A methionine on a helix of the target, an HMA domain-containing protein from the Microgenomates group, sat in the middle of the site, flanked by a valine and a glycine. A 67-residue minibinder covered it with two helices. All structures and outcomes here are model predictions, untested by experiment.

Target: MFGLFNKKPRGETITLSIDGMHCVSCSMNIDGTLEELNGVIESKTNYASGKTVIVYDPKTFSLEKSRKAIEALGYSVS

Starting binder: PPPPPPPGPAADDELMKLLFKKARRRLGGRLPVQEAVAMVQRFMREAADDDEDTIIRRFERLLDAMQ

Trial 1 made K17Q/Q41E in the binder. K17 had rested against target V24 and hydrogen-bonded to the T45 backbone, while Q41 grazed S25 and M28. The variant was a better predicted binder and became the running best. Q17 kept the lysine's contacts and added a hydrogen bond to target D31, and E41 formed one to S25. Either could explain the gain.

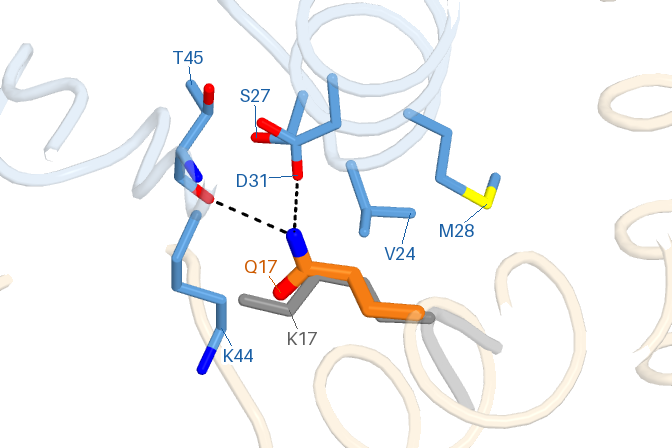
K17Q near target V24, D31 and T45, with the old side chain gray, the new one orange and target residues blue. In every panel, a dashed line is a polar contact in that particular model; the discussion ignores those that don't recur across predictions.

Trial 2 tried P6E/D13L. P6 had no lasting target contact, whereas D13, on the first helix, touched target V24 and Y47 and hydrogen-bonded to the tyrosine. Predicted affinity was much lower. E6 only brushed Y47, L13 touched V24 alone, and binder Q17 lost V24. Leucine cannot replace the aspartate's hydrogen bond, a likely contributor.

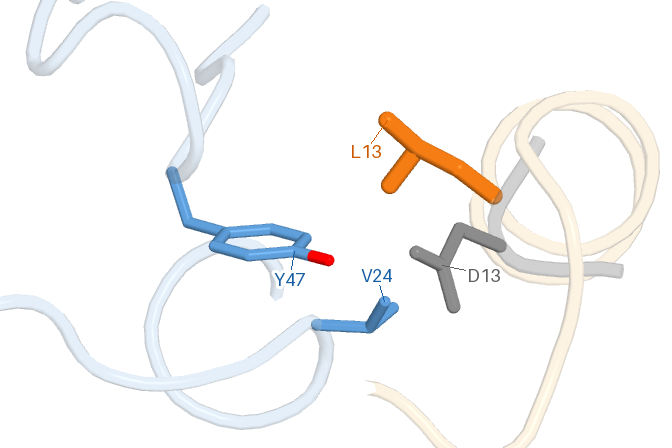
D13L beside target V24 and Y47.

Trial 3 combined P6E/P9F/D13I/Q34N. Besides the same P6 and D13, it replaced P9, which skimmed target Y47, and Q34, which skimmed N29. This was a far poorer predicted binder. F9 lay against V24 and Y47, and I13 against Y47, but the hydrogen bond was gone, as was Q17's contact with V24. Added hydrophobic contact apparently did not compensate.

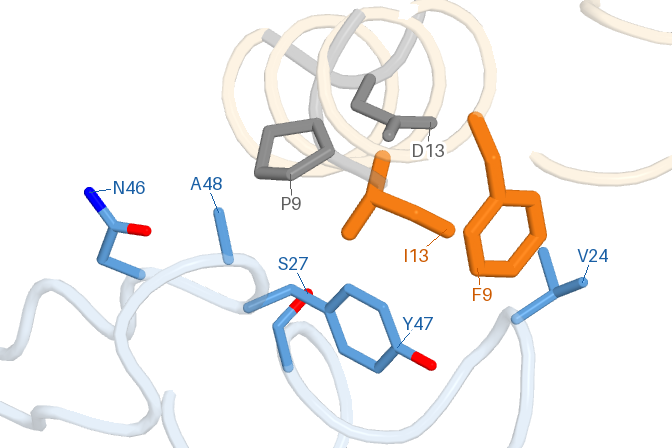
D13I and P9F with target V24, N46 and Y47.

Trial 4 was G8A/F20Y. G8 had lightly touched target Y47, and F20, on the first helix, lay over M28 and G32. Predicted affinity fell sharply. A8 grazed target A48, while Y20 kept the ring's contacts and hydrogen-bonded to the backbone of both residues. Burying a hydroxyl against a helix whose backbone is already paired may cost more than it returns, though G8A could share the blame.

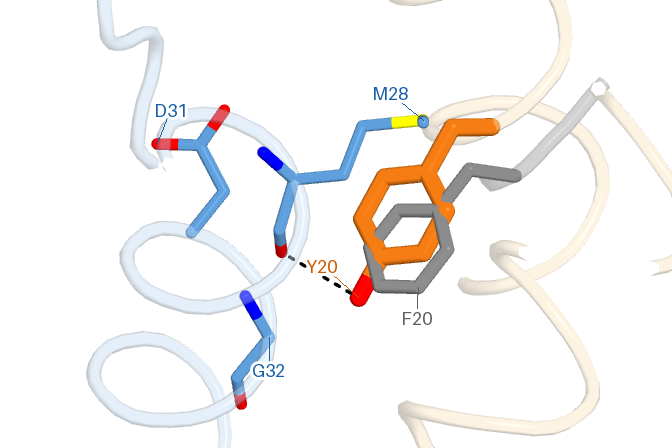
F20Y over target M28, D31 and G32.

Trial 5, G8E/M16Y, changed the same glycine and M16, which leaned on target V24 and M28. The result was a poorer predicted binder. E8 and Y16 touched the same residues as their predecessors, so the contacts offered no explanation.

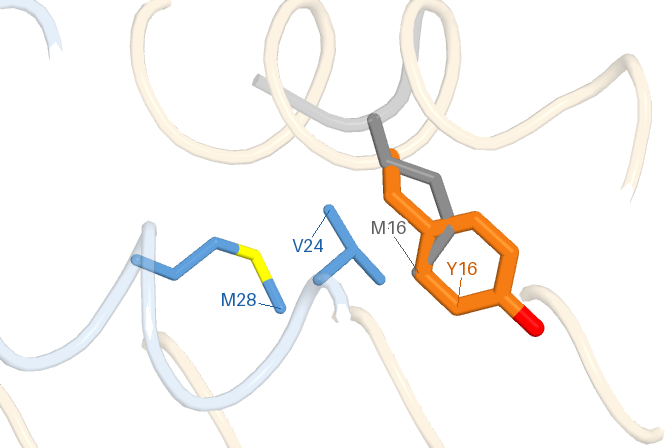
M16Y next to target V24 and M28.

Trial 6 made A48E at a binder loop position with no regular target contact. Predicted affinity was essentially unchanged, and the mutation was not kept. The glutamate found no partner either.

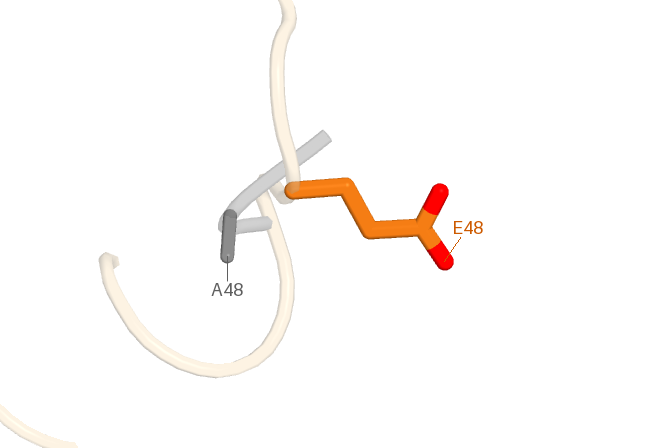
Binder mutation A48E, with no target residue close enough to draw.

Trial 7 introduced Q34P/M39L/D53E on the second and third helices. Only Q34 had reached the target, faintly, at N29. Predicted affinity was higher, making this the running best. None of the new side chains held a contact, but binder K21 gained a salt bridge to target D31, while binder V37 lost S25. A small shift in how the helices sat may have been responsible.

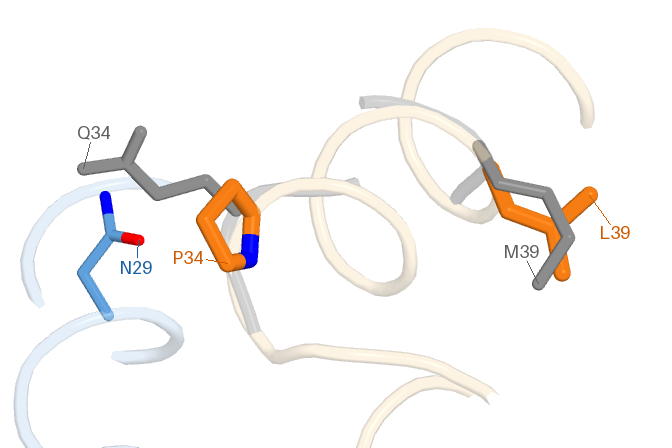
Q34P and M39L, with target N29.

Trial 8 tested P6K/D13E/F20I/E41R. P6 was free of the target, but D13 held target V24 and Y47, F20 covered M28 and G32, and E41 hydrogen-bonded to S25. The variant was a much poorer predicted binder. It could not be placed reliably on the target, so its contacts were unknown and no single mutation could be blamed.

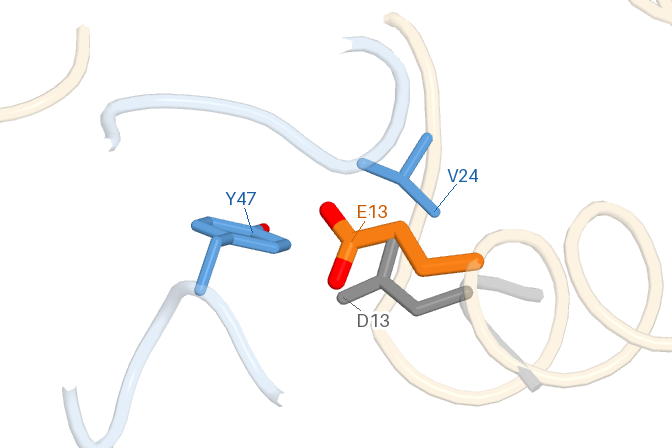
D13E near target V24 and Y47, with the variant overlaid on the earlier design's pose.

Trial 9 made D13N alone, at the aspartate that touched target V24 and hydrogen-bonded to Y47. Predicted affinity dropped. N13 still touched both residues but lacked the hydrogen bond. Since the two side chains are nearly the same size, this suggested that the carboxylate itself mattered, being a stronger acceptor than an amide.

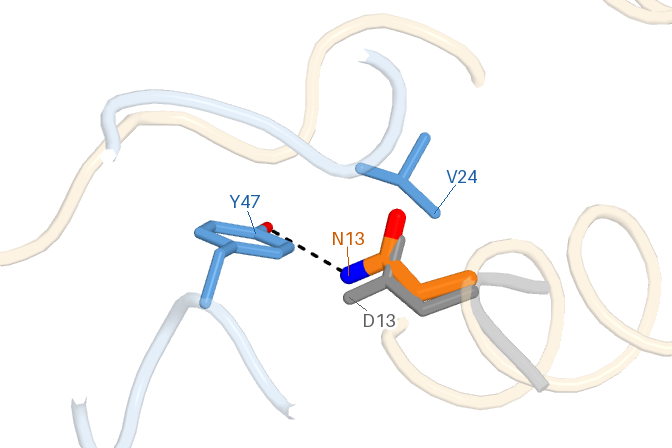
D13N with target V24 and Y47.

Trial 10 was K21A/R25K/V33L. K21 had formed salt bridges with target D31 and E35 and a hydrogen bond to the S43 backbone, R25 grazed E42, and V33 sat against G32. Predicted affinity was far lower. A21 and K25 made no lasting contacts, although L33 added target T33 and binder R24 gained a hydrogen bond to the G32 backbone. Removing the lysine from its acidic partners was a plausible cause.

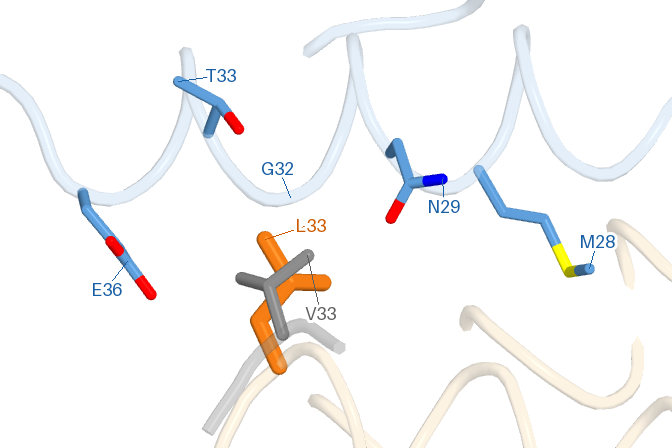
V33L among target N29, G32, T33 and E36.

Trial 11, R25L/V33L, again replaced the arginine near target E42 and the valine on G32, leaving K21 in place. It was a poorer predicted binder. L25 made no lasting contact, and L33 again reached T33. The milder loss than in trial 10 supported a role for K21, although position 25 also differed. What remained could reflect the missing arginine or crowding by L33.

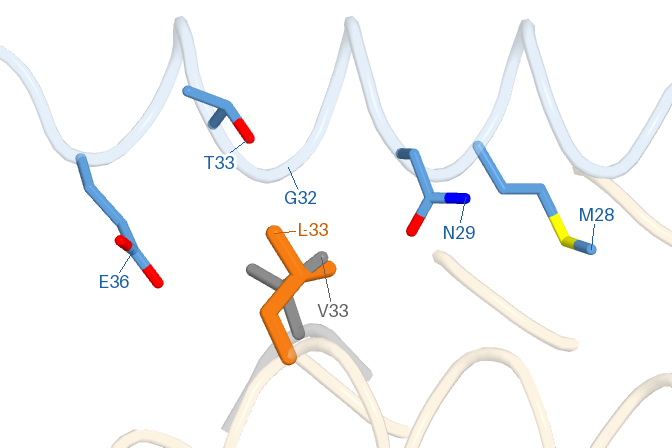
V33L with target M28, G32 and T33.

Trial 12 made P1G at the binder's N-terminus, which had no settled target contact. This gave a better predicted binder and a new running best. G1 also stayed off the target, leaving the gain unexplained.

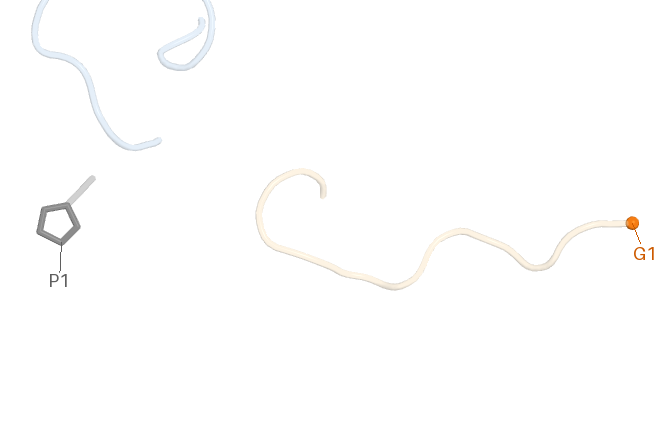
P1G, with the old binder overlaid on the new pose and no target residue close enough to draw.

Trial 13 brought in P5I/P9S/D12A/L27F, in the leading loop and first helix, where none of the old residues held a target contact. Predicted affinity rose, and all four were carried forward. The replacements made no direct contacts, but binder Q17 now lay against target K44. The benefit was probably indirect and could not be assigned to one mutation.

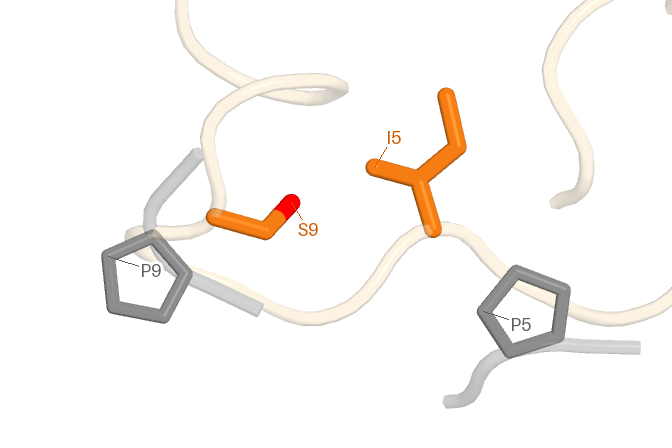
P9S and P5I, with no target residue close enough to draw.

Trial 14 tried E14N/F20L/R24Q/V37I. E14 and R24 had formed salt bridges with target K44 and E36, respectively, F20 covered M28 and G32, and V37 touched M28. The variant was a far poorer predicted binder. N14 hydrogen-bonded to K44, Q24 to the G32 backbone, and I37 added N29, but L20 no longer reached G32. Binder V33 and E41 gained contacts, while Q17 lost V24 and R25 lost a salt bridge to target E42. Giving up charge pairs and the aromatic ring probably outweighed the additions.

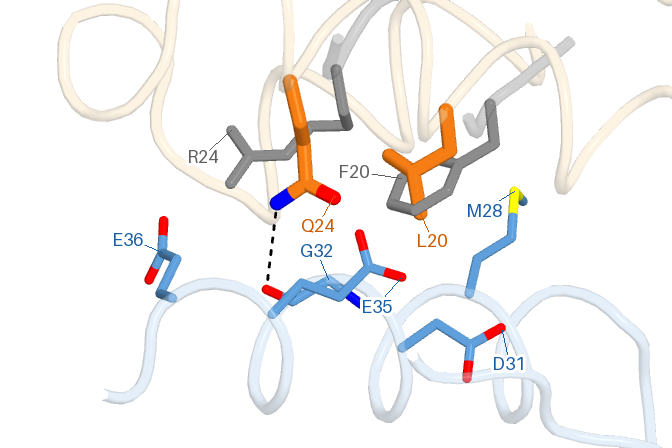
R24Q and F20L near target M28, G32 and E36.

Trial 15 was F20A/V40L. Both old residues had pressed against target M28, and F20 also covered G32. Predicted affinity was much lower, and no dependable bound arrangement emerged. Glycine leaves a flat patch on a helix that a ring can cover and alanine cannot, though L40 might also have crowded the methionine.

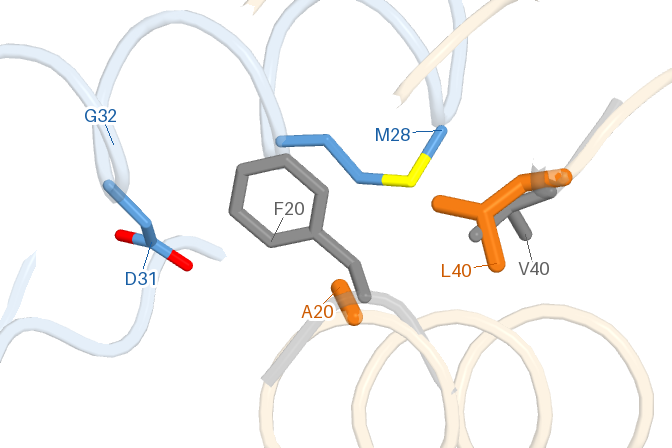
F20A and V40L near target M28 and G32, with the variant overlaid on the earlier design's pose.

Trial 16 combined Q17K/F20I/V37Q/E41K. Q17 had contacted target V24, K44 and the T45 backbone, F20 and V37 shared M28, and E41 bonded to S25. This made a much poorer predicted binder, with no trustworthy placement. Disturbing the hydrophobic cover of M28 from both helices was one possible reason.

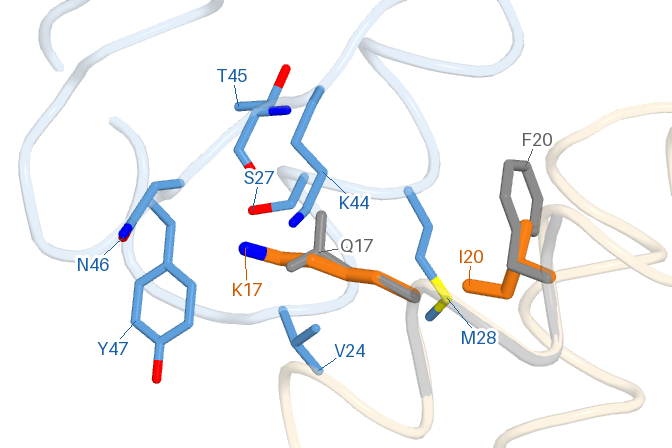
Q17K and F20I near target V24, M28, K44 and T45, with the variant overlaid on the earlier design's pose.

Trial 17 made D13V/E14A/F20L/E41D. The old residues had engaged target V24 and Y47, K44, M28 and G32, and S25, in that order. Predicted affinity fell steeply, and the binder's position was too uncertain to read contacts. Valine and alanine could not supply the former polar bonds, but the four effects were inseparable.

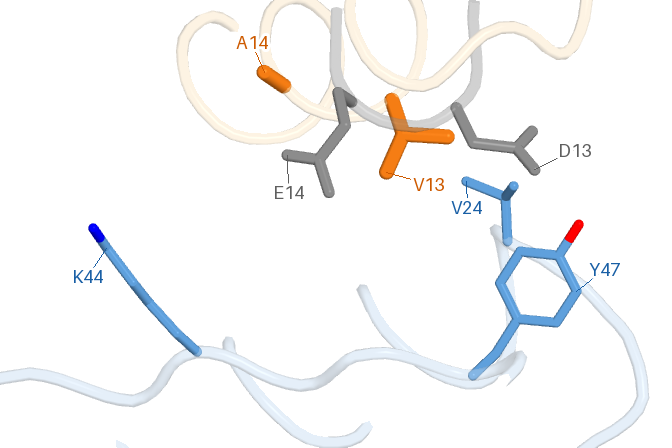
D13V and E14A near target V24, K44 and Y47.

The overall best came from trial 13 and carried P1G/P5I/P9S/D12A/K17Q/L27F/Q34P/M39L/Q41E/D53E. It was a far better predicted binder than the start, with a confidently modelled interface.

Final binder: GPPPIPPGSAAADELMQLLFKKARRRFGGRLPVPEAVALVERFMREAADDDEETIIRRFERLLDAMQ

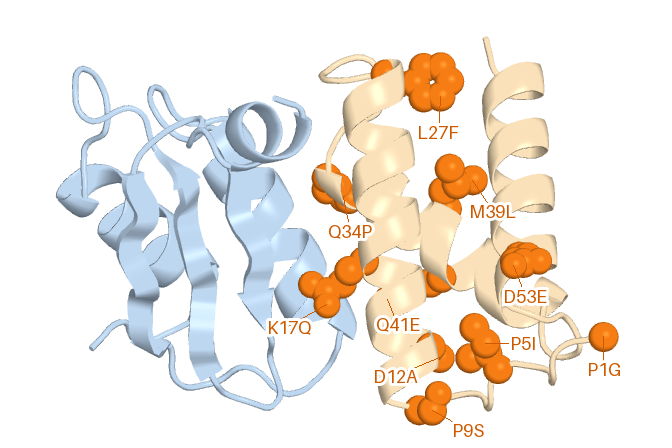
The final complex, with the target pale blue, the binder pale orange and side chains that differ from the start as orange spheres.

The predictions favored a hydrophobic center ringed by matched polar groups. Binder F20 covered target M28 and G32, V37 and V40 flanked M28, V33 met G32, and M16 met V24. Every variant that replaced F20 had much lower predicted affinity, although each carried other mutations.

At the rim, the predictions favored aspartate at binder position 13 for target Y47, the only interface preference tested in isolation. The best design also used Q17 for the T45 backbone, E14 for K44, E41 for S25, and positive side chains for the target's acids: K21 for D31 and E35, R24 for E36 and R25 for E42. The modelled results argued against hydrophobic or amide replacements for D13, a hydroxyl or smaller side chain at 20, and neutralizing the charge pairs. Extra bulk at 16 or 33 showed no benefit in the combinations tried, while several gains came from positions outside the contact surface.